# Designing a nanobody against ribonuclease VapC

The target, ribonuclease VapC from Actinomycetes: MRLHDVNVLIYAHRPESQGHEAYRQLIADDISSEQSYAVSDVVINGFLRIATDRRIYRTPTPLSLALAFAEQMRHQPTAVTVAPGPRHWSIVTRLCHEIGATGRDFPDVFLAALAIEHGCEFVTADKGFKRFRGLKVAEV

The starting nanobody, numbered sequentially along its chain: QVQLVESGGGLVQAEGSLRLSCLVSGDIIFGAYMGWYRQAPGKQREFVARIYGRSDTYYADSVRGRFTISKDNSKKTLYLQMGSLQPEDTAVYYCRLDLILAYWGQGTQVTVSS

Every structure and binding outcome here is a computed prediction, not a measurement.

## 1. Asp27 to Thr

The starting nanobody, our current lead, has no reliable pose, so its contacts are unknown. Would changing its CDR1 residue Asp27 to Thr tighten or loosen the grip on the target?

Result: Neither, the prediction suggests. Removing the negative charge leaves the pose uncertain and the lead unchanged.

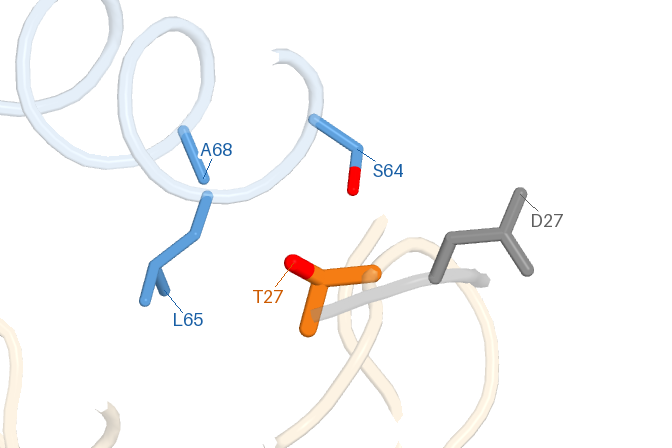
Binder Asp27 (gray) to Thr (orange), overlaid in the variant's pose, with target Ser64, Leu65 and Ala68 (blue). Throughout, dashed lines are the polar contacts of just the one model drawn; a bond that most other predictions lack is treated as absent in the text.

## 2. Asp27 to Asn

Does changing binder Asp27 to Asn, an amide of similar shape, favour or disfavour binding?

Result: It is predicted to do neither. The pose remains unresolved, and Asp27 stays.

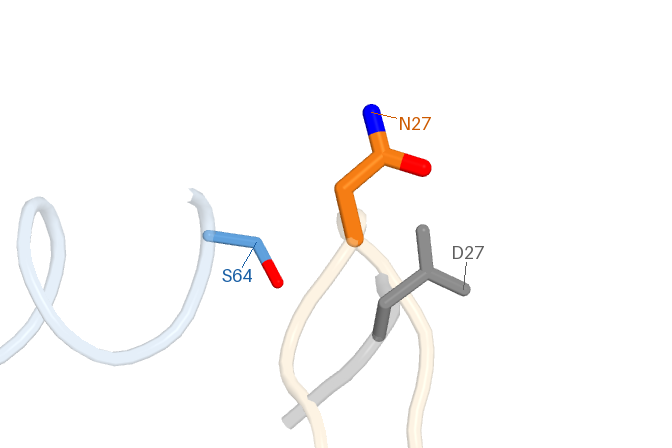
Asp27 to Asn, overlaid in the variant's pose, with target Ser64.

## 3. Leu101 to Val

In the binder's CDR3, is shortening Leu101 to Val neutral for binding?

Result: No, it is predicted to be detrimental. We keep leucine, though there are no trustworthy contacts to explain why it does better.

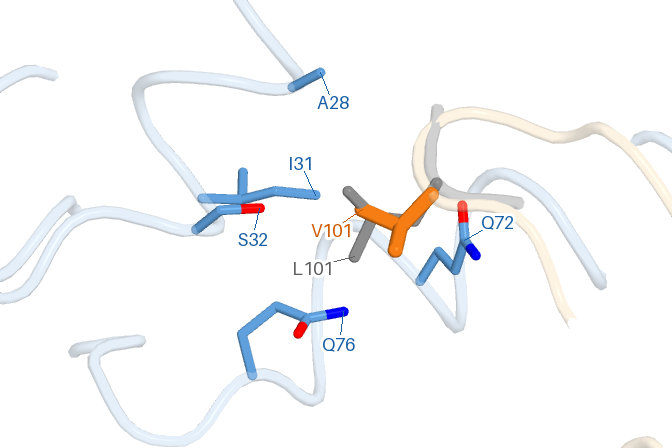
Leu101 to Val, with target Ala28, Ile31, Ser32 and Gln72.

## 4. Tyr33 to Trp

Would enlarging the binder's CDR1 residue Tyr33 to Trp strengthen or weaken its hold?

Result: Likely neither, as modelled. The bigger ring brings no definite pose and is not adopted.

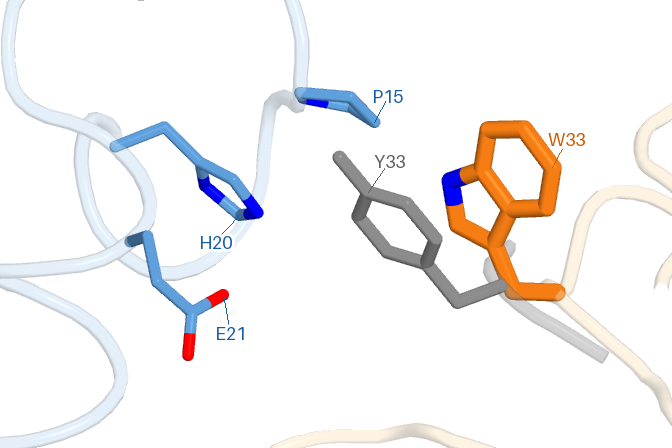
Tyr33 to Trp, with target Pro15, His20 and Glu21.

## 5. Tyr103 to Thr

Changing binder Tyr103 to Thr removes a ring from CDR3. Does that help or hinder binding?

Result: Predicted binding is about the same. The binder's placement is still doubtful, and tyrosine remains.

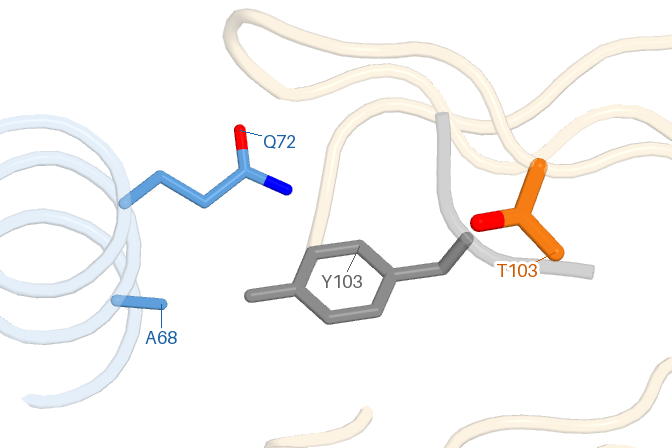
Tyr103 to Thr, with target Ala68 and Gln72.

## 6. Ile28 to Pro

Proline restricts the backbone. Is changing Ile28 to Pro in the binder's CDR1 neutral?

Result: Yes, roughly neutral in the prediction. No clear pose emerges, so we keep isoleucine.

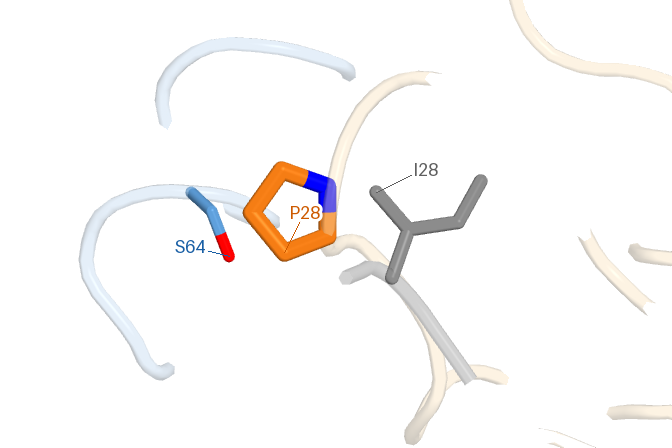
Ile28 to Pro, overlaid in the variant's pose, with target Ser64.

## 7. Tyr52 to Gly

Changing binder Tyr52 to Gly deletes a CDR2 side chain. Would the grip tighten or loosen?

Result: Little change is expected. Tyrosine stays, and with neither design reliably placed, we learn little about its role.

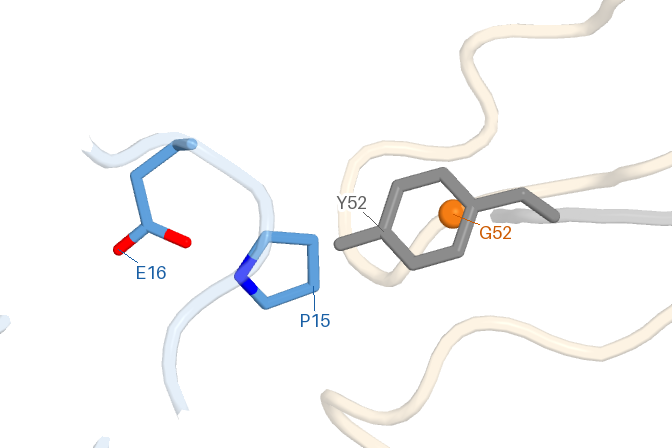
Tyr52 to Gly, with target Pro15 and Glu16.

## 8. Leu99 to His

Does changing Leu99 to His, putting a polar ring in the binder's CDR3, favour or disfavour binding?

Result: It disfavours predicted binding, and leucine stays. An aliphatic side chain may suit this position, but the poses are too uncertain to show why.

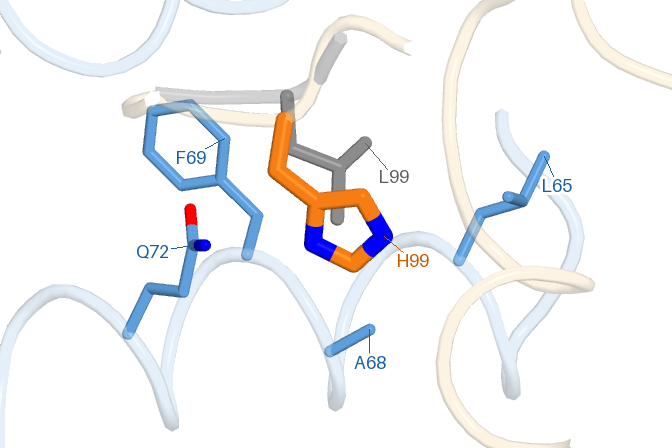
Leu99 to His, with target Leu65, Ala68, Phe69 and Gln72.

## 9. Tyr33 to Arg

Changing binder Tyr33 to Arg trades a CDR1 ring for a long, positively charged side chain. Is that neutral for binding?

Result: No, it is predicted to be highly beneficial, and this variant becomes the current lead. A credible pose appears, with Arg33 resting against target Pro15 and forming a salt bridge to target Glu21. That charge pairing, unavailable to tyrosine or tryptophan, probably anchors the binder.

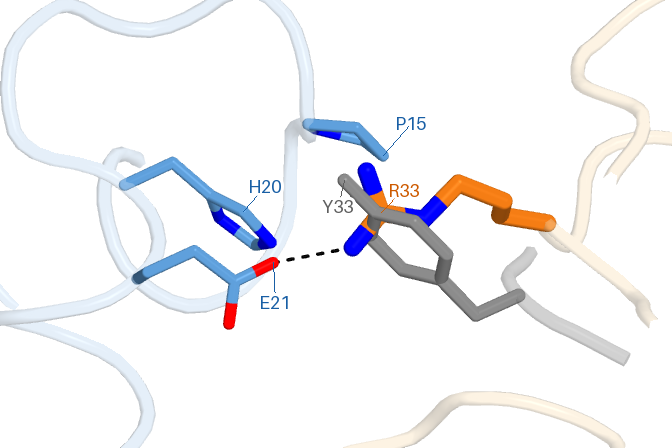
Tyr33 to Arg, with target Pro15, His20 and Glu21.

## 10. Ile100 to Phe

In CDR3, binder Ile100 contacts target Ile27, Ala28, Ile31, Phe69, Gln72 and Met73, with backbone hydrogen bonds to Arg24 and Gln72. Would changing Ile100 to Phe tighten or loosen the grip?

Result: Tighten it, by prediction, so Phe100 joins Arg33 in the current lead. On the target, it keeps Ile27, Phe69, Met73 and the Gln72 hydrogen bond, leaves Arg24, Ala28 and Ile31, and reaches Leu9, Ala12, His13 and Phe47. The ring seems to fill a largely hydrophobic pocket between helices more completely.

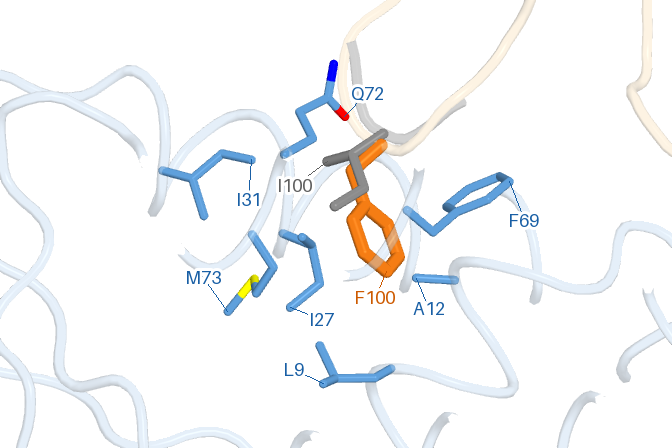
Ile100 to Phe, with target Leu9, Ala12, Ile27, Phe69 and Met73.

## 11. Leu101 to Gln

Binder Leu101 now lies against target Ala28, Ile31, Ser32 and Gln72, with a backbone hydrogen bond to Gln72. Does changing Leu101 to Gln help or hinder binding?

Result: It greatly hinders predicted binding and is dropped. The binder no longer has a dependable pose, perhaps because an amide is costly to bury against this partly nonpolar patch.

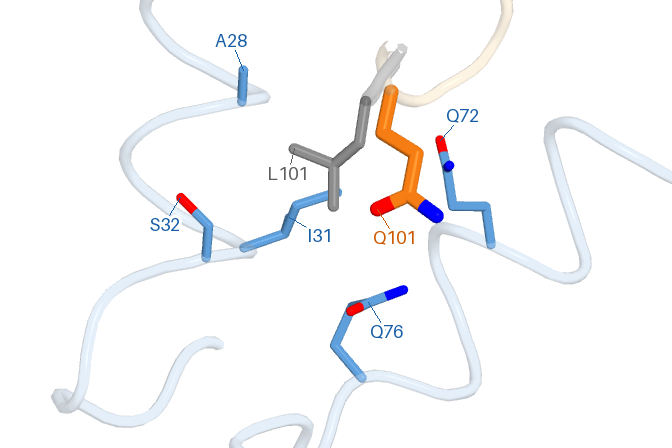
Leu101 to Gln, overlaid in the earlier design's pose, with target Ala28, Ile31, Ser32 and Gln72.

## 12. Arg33 to Trp

Binder Arg33 touches target Pro15 and pairs with Glu21, but also sits near the target's like-charged Arg24. Is changing Arg33 to Trp neutral for binding?

Result: No, the predicted loss is large, and arginine stays. Trp33 makes no consistent target contact. Binder Ile28 gains contact with target Ala68, but binder Tyr52 loses its hydrogen bond to target Glu16. Removing the salt bridge may let the binder shift.

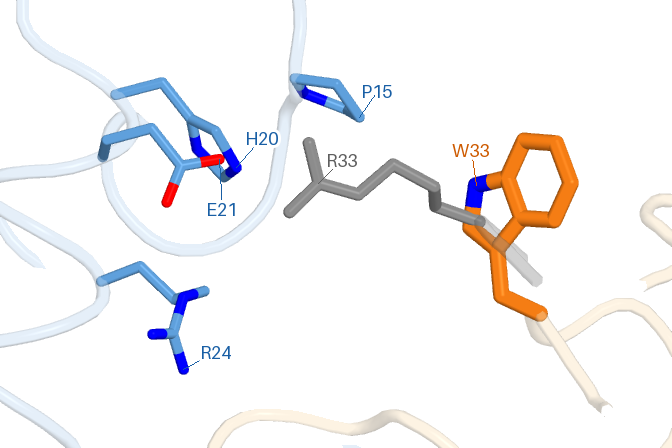
Arg33 to Trp, with target Pro15, His20, Glu21 and Arg24.

## 13. Gly31 to Arg

In CDR1, binder Gly31 only grazes target Pro62 and Leu65. Would changing Gly31 to Arg strengthen or weaken the hold?

Result: Weaken it, as modelled, so glycine remains. Arg31 leans on target Pro62 but finds no salt bridge, suggesting that its bulk and charge are poorly accommodated.

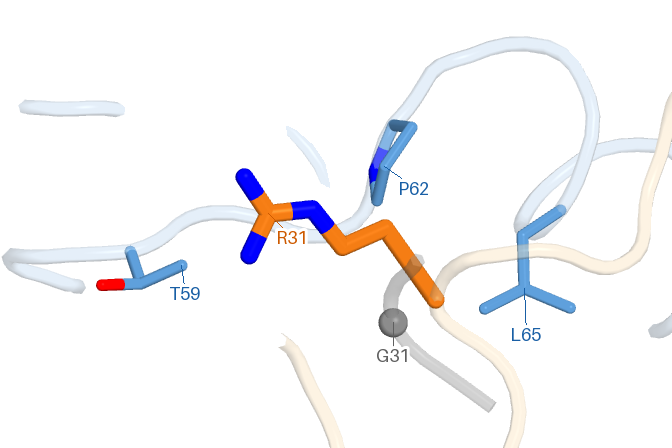
Gly31 to Arg, with target Thr59, Pro62 and Leu65.

## 14. Leu99 to Tyr

Binder Leu99 sits against Ala68, Phe69 and Gln72 on a target helix. Does changing Leu99 to Tyr favour or disfavour binding?

Result: It strongly disfavours predicted binding, and the lead stands. The pose becomes uncertain. Together with the histidine variant, this suggests that a ring bearing polar atoms fits this helix face less well than leucine.

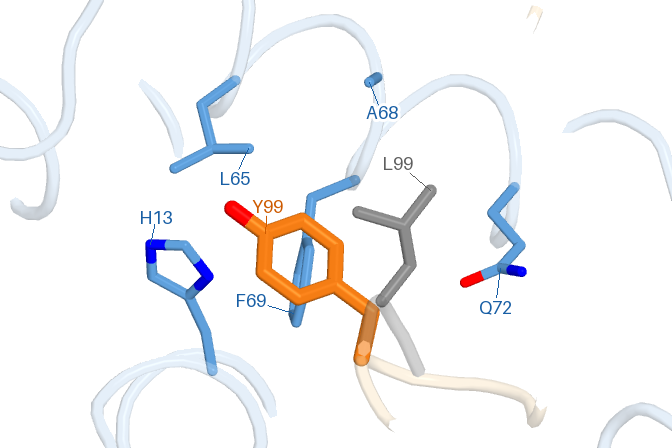
Leu99 to Tyr, with target His13, Leu65, Ala68, Phe69 and Gln72.

## 15. Arg33 to His

Return to binder Arg33, beside target Pro15 and Glu21. Is changing Arg33 to His neutral for binding?

Result: No, it is computed to be detrimental, so we keep arginine. His33 retains Pro15 but not the salt bridge, probably being too short and mostly uncharged. Binder Ala32 also loses target Leu65, and binder Tyr52 its hydrogen bond to target Glu16.

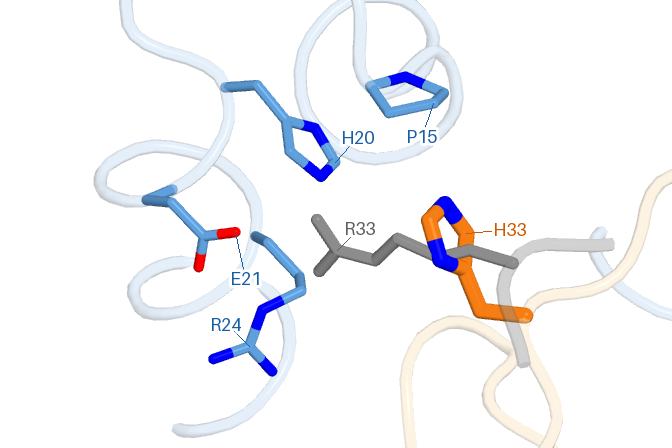
Arg33 to His, with target Pro15, His20, Glu21 and Arg24.

## 16. Leu101 to Phe

Binder Leu101 covers target Ala28, Ile31, Ser32 and Gln72. Would changing Leu101 to Phe, larger but still hydrophobic, tighten or loosen the grip?

Result: Loosen it sharply, in the prediction, so leucine stays. Phe101 keeps target Ile31 and Gln72, backbone hydrogen bond included, but trades Ala28 and Ser32 for Gln76. Binder Arg33 no longer sits close to target Arg24, yet the ring's apparently poorer fit seems to outweigh any relief.

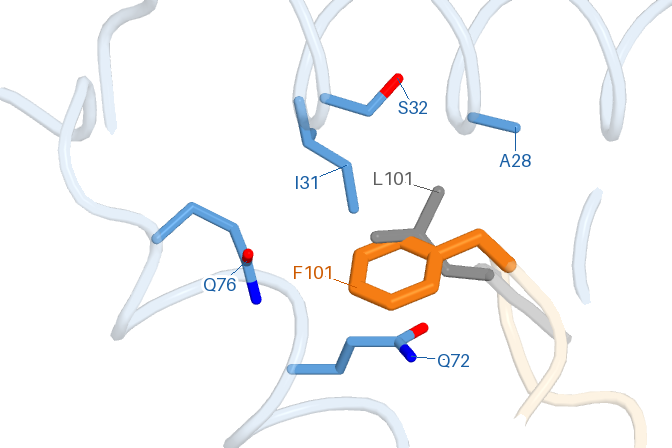
Leu101 to Phe, with target Ala28, Ile31, Ser32, Gln72 and Gln76.

## 17. Phe30 to Glu

In CDR1, binder Phe30 rests on Pro62 in a target loop. Does changing Phe30 to Glu help or hinder binding?

Result: It helps predicted binding, and Glu30 enters the current lead. It touches the same proline, so the contacts do not explain the gain. Glutamate might simply suit a partly exposed position better.

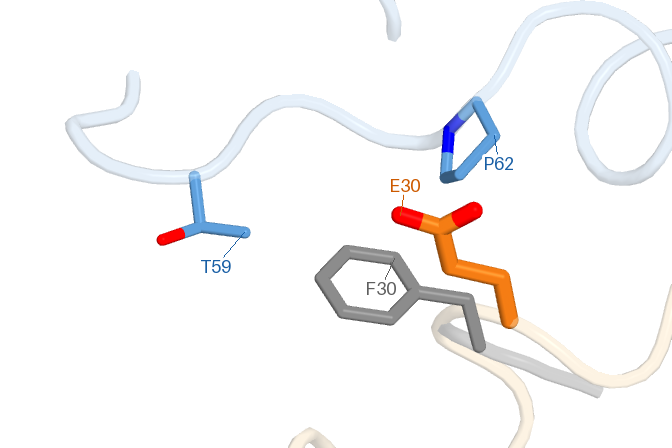
Phe30 to Glu, with target Thr59 and Pro62.

## 18. Leu101 to Asn

Binder Leu101 still meets target Ala28, Ile31, Ser32 and Gln72. Is changing Leu101 to Asn neutral for binding?

Result: No, weaker binding is predicted, and leucine is retained. Asn101 keeps the backbone hydrogen bond to target Gln72 but otherwise contacts only Ala28. Since valine, glutamine and phenylalanine also fall short, both leucine's shape and its hydrophobicity probably matter.

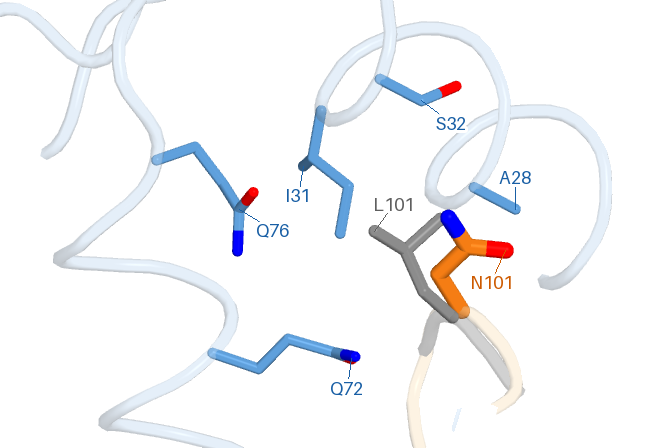
Leu101 to Asn, with target Ala28, Ile31, Ser32 and Gln72.

## What does this target want from a binder?

The best design carries three replacements, Tyr33 to Arg, Ile100 to Phe and Phe30 to Glu. It has a confidently modelled interface and is predicted to bind far better than the start.

Its sequence: QVQLVESGGGLVQAEGSLRLSCLVSGDIIEGARMGWYRQAPGKQREFVARIYGRSDTYYADSVRGRFTISKDNSKKTLYLQMGSLQPEDTAVYYCRLDLFLAYWGQGTQVTVSS

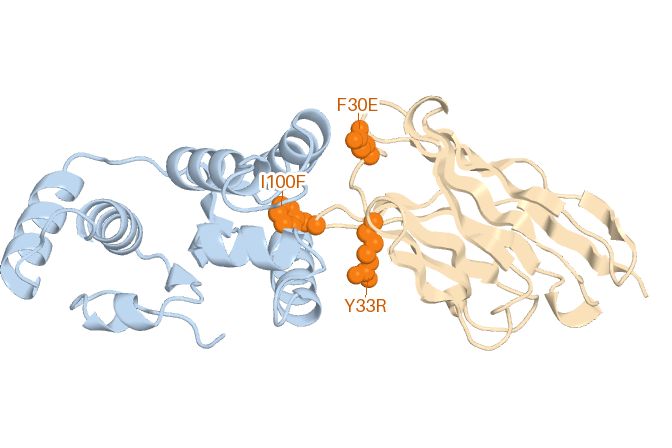
The final complex, with the target pale blue, the binder pale orange and the replaced side chains as orange spheres.

The predictions favour a hydrophobic CDR3 against the target's helices: an aromatic Phe100 in the pocket, flanked by leucines at 99 and 101, with backbone hydrogen bonds from positions 100 and 101 to target Gln72.

They also favour a long, positive side chain at binder position 33 to reach target Glu21. Nearby, binder Tyr52 touches target Pro15 and hydrogen-bonds to Arg14 and Glu16. Binder Ile28, Glu30 and Ala32 cover the patch formed by target Pro62, Ser64 and Leu65, with glutamate preferred to phenylalanine at 30.

In the binder, the predictions argue against rings at 33, polar rings at 99, arginine at 31, and smaller, polar or aromatic replacements for Leu101.